# Nanobody mutants at the interface with a YafO family toxin

The target was a type II toxin-antitoxin system YafO family toxin from Enterobacterales.

Target sequence: MIRVSITEALKADPTARHFATLLARCLSNISTSPLLGARGGFERNRDSVAAGIEKFHVRMPGDDPWPNYAPMSRRTSNNFLVFARHFYNDEYFQILAIVSPSAHQRIDAMLPAIIELAESTFIEISDDELEALDNFTI

Starting nanobody, numbered sequentially along the chain: QWQLVESGGGLVQAGGSLRLSCTASGFILSDYIIGWYRQTAGNEREWVAFIYSDGLTVYADSVKGRFTISRDNAKNTVYLQMNSLKPEDTAVYYCAALDLSSSEISWGQGTPVTVSS

The two are predicted to dock like this:
């Protein structure tokens, strides 16, 4: 069962909590969302790859919808939902940041802070600590 | 108006120490991740240290054990204490405030540090 938590700084943010629900459903292969677009990594940043940091392109309030005919892989935006997978427990993920607007311009300066936060607080924590997080599920 | 002002840069001999300050006006520093970055001519800015809103600190490998980041909330100021300075620490040092939820990045204007051998 996919479990999605949110980093401490964002855990009360209603937008982050909504995306945690959507991300849990998407990663479980249960449903897509009109708010989640293309999924990818940050391949130019080797530390992000090593830490398992990924993104979804997302729509924020007020954004134009993607065309219904566009496959998920072509639904790009300048807003990133940034998350990580746990080092060895592939059912656990954590939302680390919502980078919006101008995500492409801002992400490179933010990535070191996001990576170090994930490595210090999530990536290598124990199964007991993972279970104690406020996890969103389907 | 949001502003970050760095101070404390200058010329120092190798093995010496320097303390940089970053003072915010218009916003509360403890609500954000505060980072020190540095840049040498012809290169991209590289991160040096972060302090997170909850007080967690992290350091780049090249400065661990020599540099300490700290925050004084009463003064709305973040410090970078730089000890055992080396010529390779010569750079322009920048303070930045980062927000994981709103994606604002506020940069200072930078303070130059020169470490002579």
């Amino acid at each position: 069962m996919i479990r999605v938590s949110i980093t401490e700084a964002l855990k009360a943010d209603p937008t982050a909590r909504h995306f945690a629900t959507l991300l849990a459903r998407c990663l479980s292969n249960i449903s897509t969302s009109p708010l989640l677009g293309a999924r990818g990594g940050f391949e130019r940043n080797r530390d992000s790859v090593a830490a398992g940091i990924e993104k979804f392109h997302v729509r924020m309030p007020g954004d134009d919808p993607w065309p219904n005919y566009a496959p998920m892989s072509r639904r790009t935006s300048n807003n990133f939902l940034v998350f990580a997978r746990h080092f060895y427990n592939d059912e656990y993920f954590q939302i680390l940041a919502i980078v919006s607007p101008s995500a492409h311009q801002r992400i490179d300066a933010m990535l070191p802070a996001i990576i170090e936060l994930a490595e210090s607080t999530f990536i290598e924590i124990s199964d007991d600590e993972l279970e104690a997080l406020d996890n969103f599920t389907i | 108006q949001w502003q970050l002002v760095e101070s404390g840069g200058g010329l120092v001999q190798a093995g010496g120490s320097l303390r940089l300050s970053c003072t915010a006006s218009g916003f509360i520093l403890s609500d954000y991740i505060i980072g020190w970055y540095r840049q040498t001519a012809g290169n991209e800015r590289e991160w040096v240290a972060f302090i997170y809103s909850d007080g967690l600190t992290v350091y780049a490998d090249s400065v661990k054990g020599r540099f300490t980041i700290s925050r004084d909330n009463a003064k709305n100021t973040v410090y970078l204490q730089m000890n055992s300075l080396k010529p390779e620490d010569t750079a322009v040092y920048y303070c930045a405030a980062l927000d994981l939820s709103s994606s604002e990045i506020s940069w200072g204007q930078g303070t130059p540090v020169t470490v002579s051998s």

All structures and binding outcomes described here were computed rather than measured.

## The CDR2 and CDR3 contacts

The first mutant combined Y52H, S101V and S103N, and its predicted binding deteriorated sharply. In the starting binder, Y52 of CDR2 lay against target L117 and hydrogen-bonded to the helical backbone at A113 and L117. Binder S103, in CDR3, bonded to the backbone of target I98 and S100. The mutant could not be placed reliably, so disruption of these bonds was only a possible explanation.

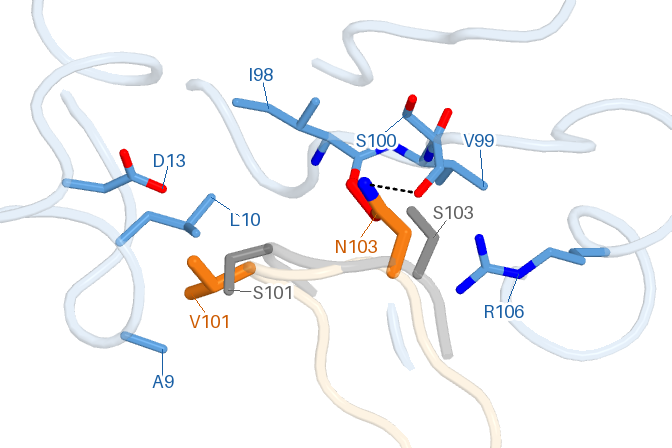
S103N and S101V near target D13, I98 and S100, with old side chains in gray, new ones in orange and target residues in blue. Throughout, dashed lines are the polar contacts of just the one model drawn; the text follows the consensus of the predictions, so the two can differ.

With S53P, V58A and D99S, predicted binding improved relative to the starting design. Binder position 53 made no steady contact in either form, A58 met target E116 as valine had, and position 99 still only grazed target M110. Binder L98 even lost its packing against M110. The contacts did not explain the gain, but all three mutations were carried into the running best.

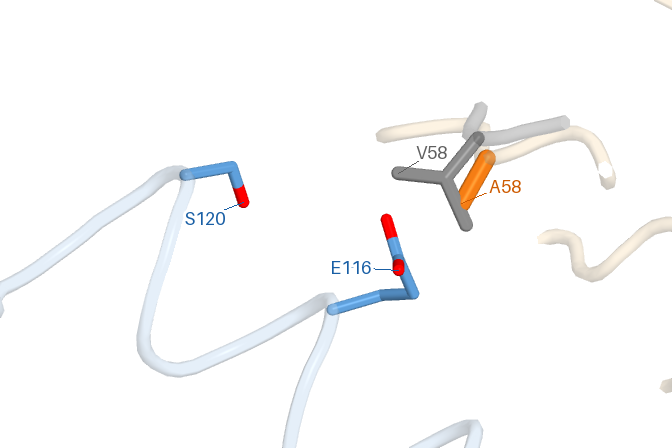
V58A beside target E116 and S120.

For the Y52S, S99D and S101D mutant, the interface was predicted to bind far worse, and no dependable pose emerged. Serine removed the binder ring that had covered target L117, while D101 put a carboxylate at a position bordering target D13. Lost packing and charge repulsion were both plausible causes.

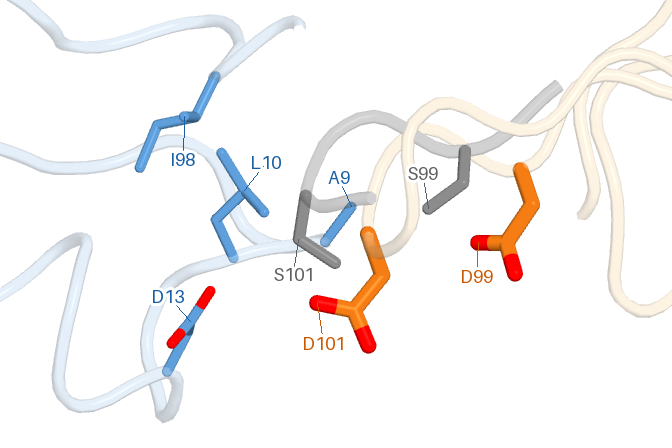
S101D and S99D with target L10, D13 and I98.

As a variant of the running best, the L56I, S99G, S101K and S102D mutant was a weaker predicted binder. Binder K101 formed a salt bridge with target D13, and D102 gained a main-chain hydrogen bond to target I98. However, I56 only brushed target S120, where leucine had packed, and binder S103 lost its packing against target S100. These losses may have outweighed the new polar contacts, since an exposed salt bridge often contributes little in water.

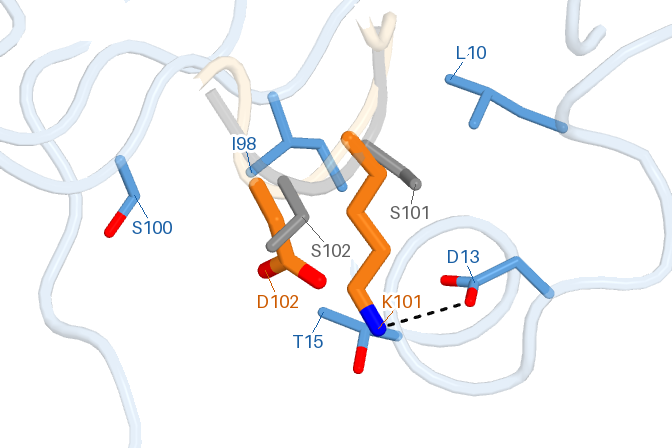
S101K and S102D with target D13, T15 and I98.

F50S, L100F and S101T rendered the binder far less potent in the prediction. Binder F50 had rested on target P112 and A113, while L100 had contacted target L10 and A97 and paired its backbone with I98. No credible complex was obtained. Serine may have left the nonpolar helix surface uncovered, or phenylalanine may have crowded the strand.

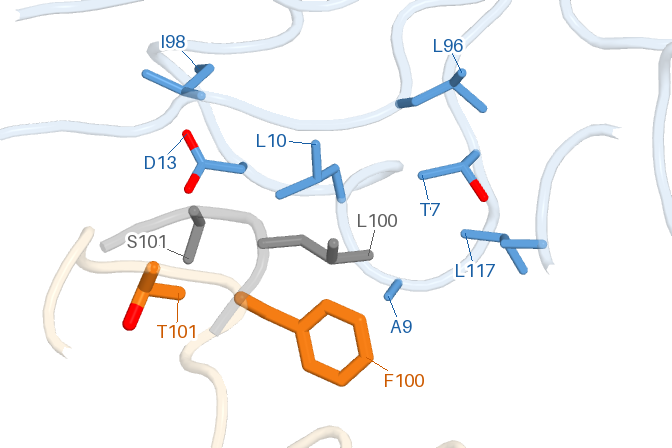
L100F and S101T, overlaid on the earlier design's pose, near target L10, L96 and I98.

When F50Y, Y52V and S103M were combined, computed binding fell steeply and the pose became uncertain. These mutations added a hydroxyl to the ring facing target P112 and A113, removed the tyrosine bond to A113, and lengthened a small residue beside target V99 and S100. Methionine may have been too large so near the target backbone, although its effect was not isolated.

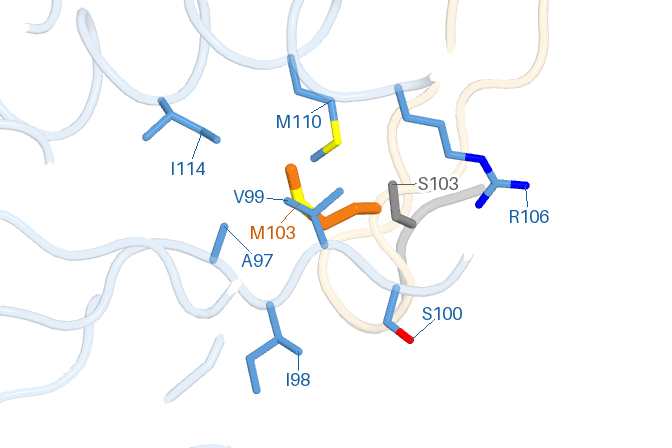
S103M, superimposed on the earlier design's pose, with target V99, S100 and R106.

## CDR1 and the CDR3 loop

With L29V, L98F, S101K and S102G, predicted binding deteriorated greatly relative to the running best. Binder L29 had made no steady contact, L98 had only skimmed target A113, and the two serines had lightly touched target I98 and nearby residues. The mutant had no reliable placement, and such slight contacts did not account for so large a loss.

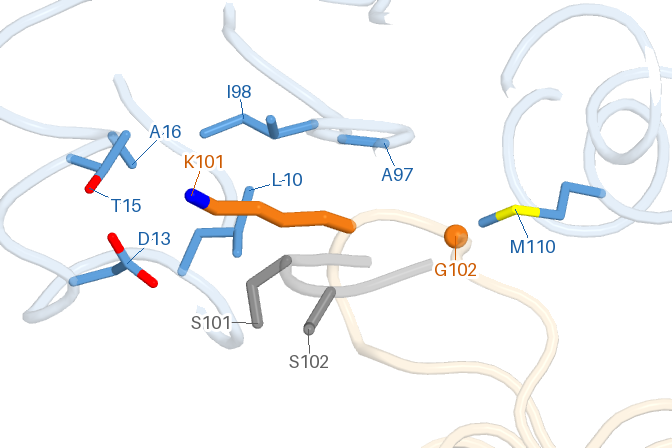
S101K and S102G, overlaid on the earlier design's pose, near target L10, D13 and I98.

The I33E, S99T, S102G and S103G mutant was modelled to bind far worse, without a trustworthy pose. Binder I33, in CDR1, had sat against target A113, whose methyl group could offer nothing to offset the desolvation of a glutamate. Two adjacent glycines may also have made CDR3 too flexible.

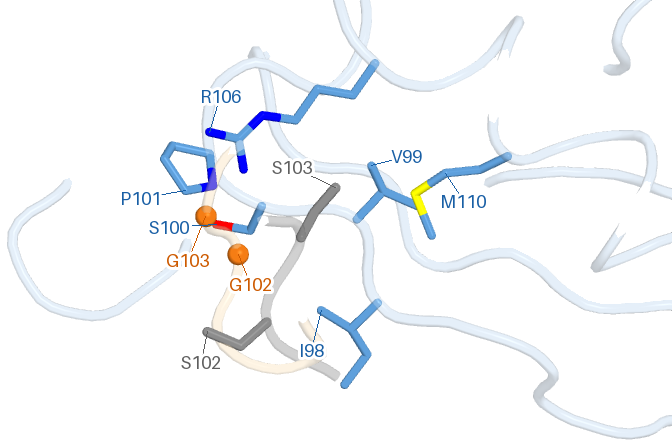
S103G and S102G, placed on the earlier design's pose, with target I98, S100 and R106.

## The helix face and the adjoining strand

The F50L and Y52I mutant was a much stronger predicted binder and became the running best. Binder L50 preserved the contact with target P112 and A113, whereas I52 gave up the tyrosine's hydrogen bond and scarcely reached L117. Elsewhere, binder Y37 and L98 gained packing against target A109 and M110, respectively.

There were costs too: binder W47 lost its packing on target E116, L100 drew away from target L10 and A97, and binder E44 approached the like-charged target D108. A better seating on the helix may have compensated, but the contacts did not clearly explain the size of the gain.

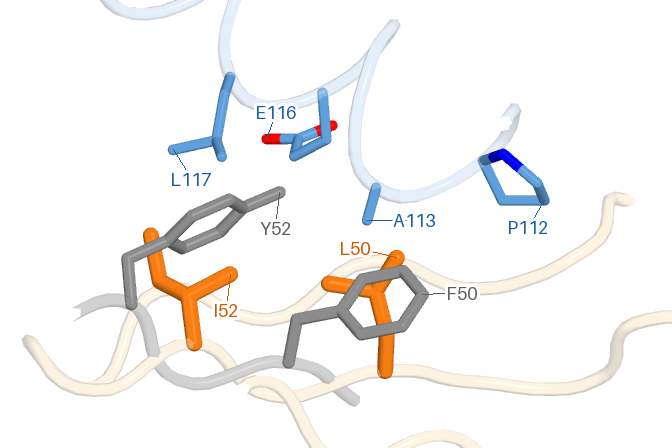
F50L and Y52I with target P112, A113 and L117.

I33V, L98V and I105F were predicted to make the binder far less potent than the running best. Binder I33 had engaged target A113, L98 had met M110, and I105 had spanned R106 and M110. The mutant's position was unresolved, but shortening two aliphatic side chains and enlarging the third could have spoiled their fit along the helix.

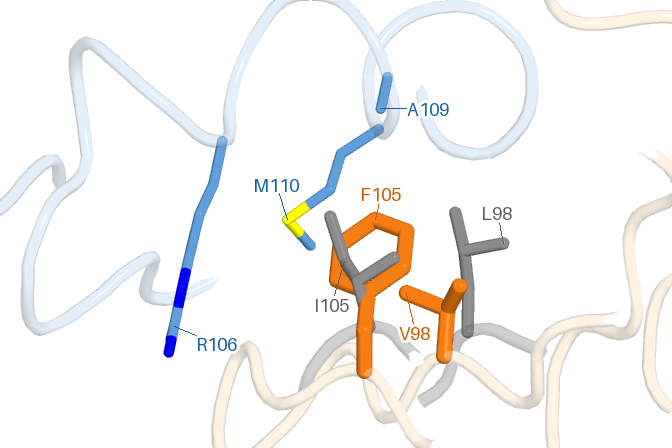
I105F and L98V with target R106, A109 and M110.

For L100P with I105F, predicted binding dropped severely, again leaving no reliable pose. Binder L100 had lain against target I114 in the running best. Proline shortened that reach and removed the amide hydrogen available for backbone pairing. Because I105F also appeared in the preceding mutant, its bulk was another possible cause.

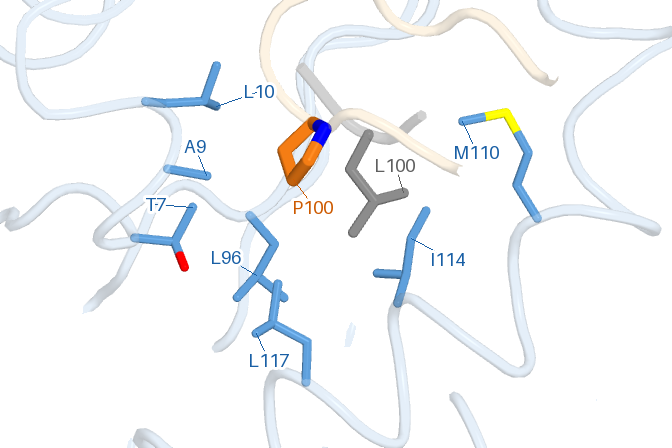
L100P among target L10, L96 and I114.

With I52W, S103M and I105D, computed binding worsened greatly relative to the running best. Binder S103 had hydrogen-bonded to target R106 and the backbone of S100, a role poorly suited to methionine. D105 placed a charge where isoleucine had covered target M110, and W52 added bulk near target L117. Without a convincing complex, these possible penalties could not be separated.

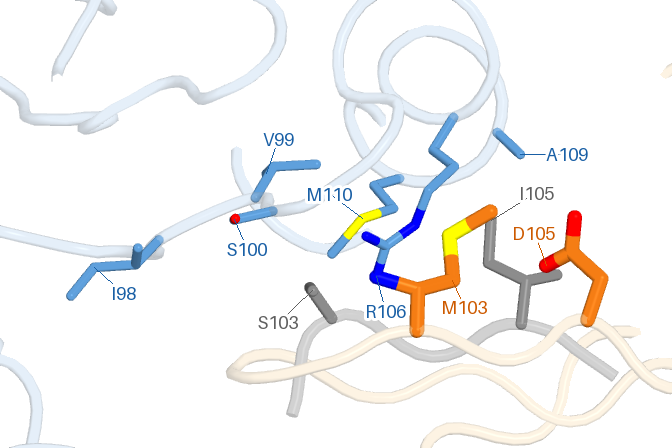
S103M and I105D with target S100, R106 and M110.

## CDR2 and the tip of CDR3

For the L50F, I52Y, S101K and S103G mutant, the interface was predicted to bind better, and all four mutations entered the running best. Binder F50 kept the contact with target P112 and A113, while the restored Y52 bonded to the backbone of A113 and L117. Binder W47, L56 and L100 regained packing against target E116, S120 and L10, respectively. Binder E44 moved away from target D108, although Y37 lost its packing on target A109 and L100 on I114.

In CDR3, K101 leaned on target L10, where serine had met A9, and G103 exchanged the serine's contacts for a main-chain bond to target I98. Glycine may have eased this backbone pairing. S101K and S103G had each appeared in poorer mutants, which suggested that the accompanying mutations mattered.

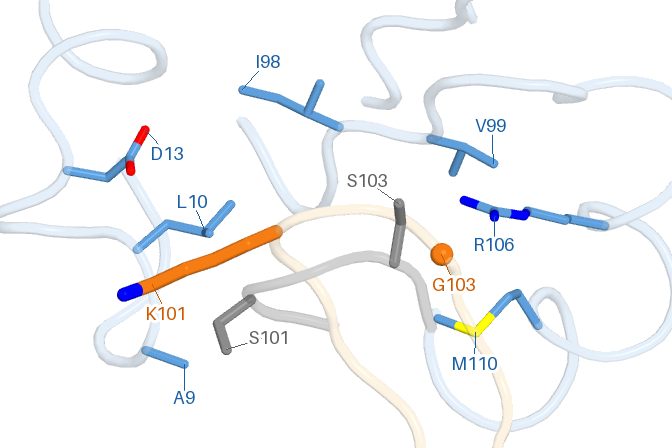
S103G and S101K with target A9, L10 and I98.

The Y52L, L56F and G103S mutant was expected to be a far weaker binder than the running best, and it could not be positioned with confidence. Leucine could not supply the tyrosine's hydrogen bonds to the target helix, and phenylalanine enlarged the residue against target S120. Serine at binder position 103 had served in earlier running bests, so it seemed an unlikely sole cause.

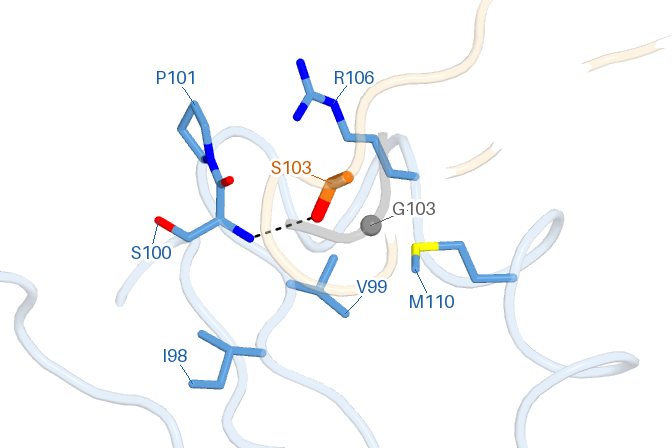
G103S with target I98, V99 and S100.

F50L, Y52K, S99Y and K101A left the binder far less potent in the prediction. Binder L50 and A101 retained their predecessors' contacts, and Y99 still only grazed target M110. K52 hydrogen-bonded to target S120 but lost the tyrosine's backbone bonds and packing on L117. Binder L56 shifted from target S120 to E116, while W47 and L100 lost packing against target E116 and L10. Several of these shifts had also accompanied the favorable F50L and Y52I pair, so a charge near nonpolar target L117 was a plausible but unproven cause.

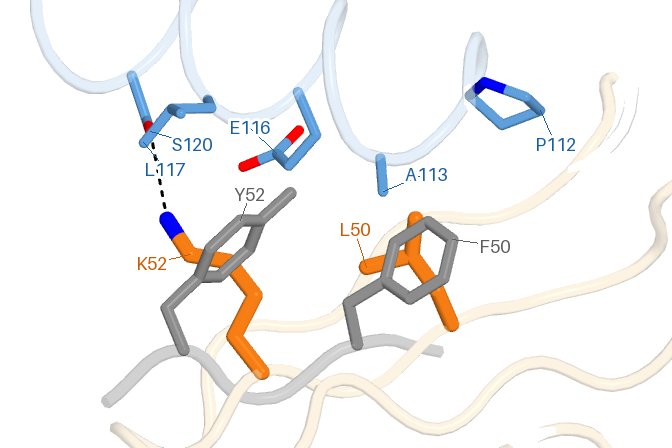
Y52K and F50L with target A113, L117 and S120.

## The interface as a whole

The best design carried S53P, V58A, D99S, S101K and S103G. It had a confidently modelled interface and was predicted to bind far better than the start.

Final sequence: QWQLVESGGGLVQAGGSLRLSCTASGFILSDYIIGWYRQTAGNEREWVAFIYPDGLTAYADSVKGRFTISRDNAKNTVYLQMNSLKPEDTAVYYCAALSLKSGEISWGQGTPVTVSS

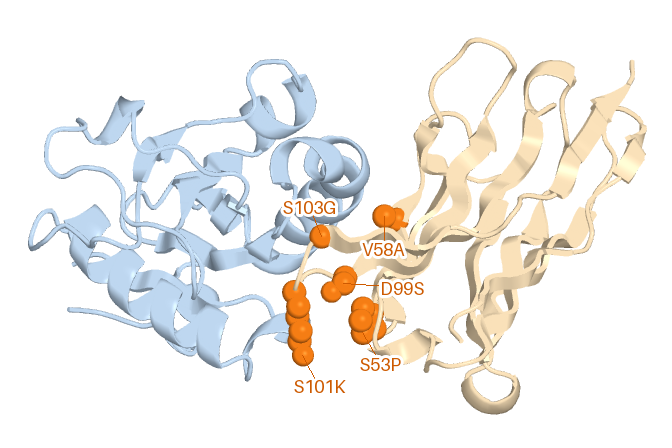
The whole final complex, with the target in pale blue, the binder in pale orange and side chains differing from the start as orange spheres.

The predictions favored a largely hydrophobic binder surface along the target helix from A109 to S120. Binder I33, W47, F50, L56, L98 and I105 supplied it, with a small alanine at 58 and a hydrogen bond from Y37 to the backbone of target A109. Binder position 50 accepted phenylalanine or leucine. At 52, tyrosine combined packing with hydrogen bonds, although isoleucine also fared well alongside L50.

At the target strand, the predictions favored backbone pairing of binder L100, S102 and G103 with target I98. This went with leucine at 100, a small glycine or serine at 103 and, in the best design, K101 against target L10.

They disfavored mutants with charges at binder positions 33, 52 or 105, serine at 50 or 52, phenylalanine at 100 or 105, proline at 100, or larger side chains at 103. Because every mutant carried several mutations, these cautions applied most firmly to the combinations examined.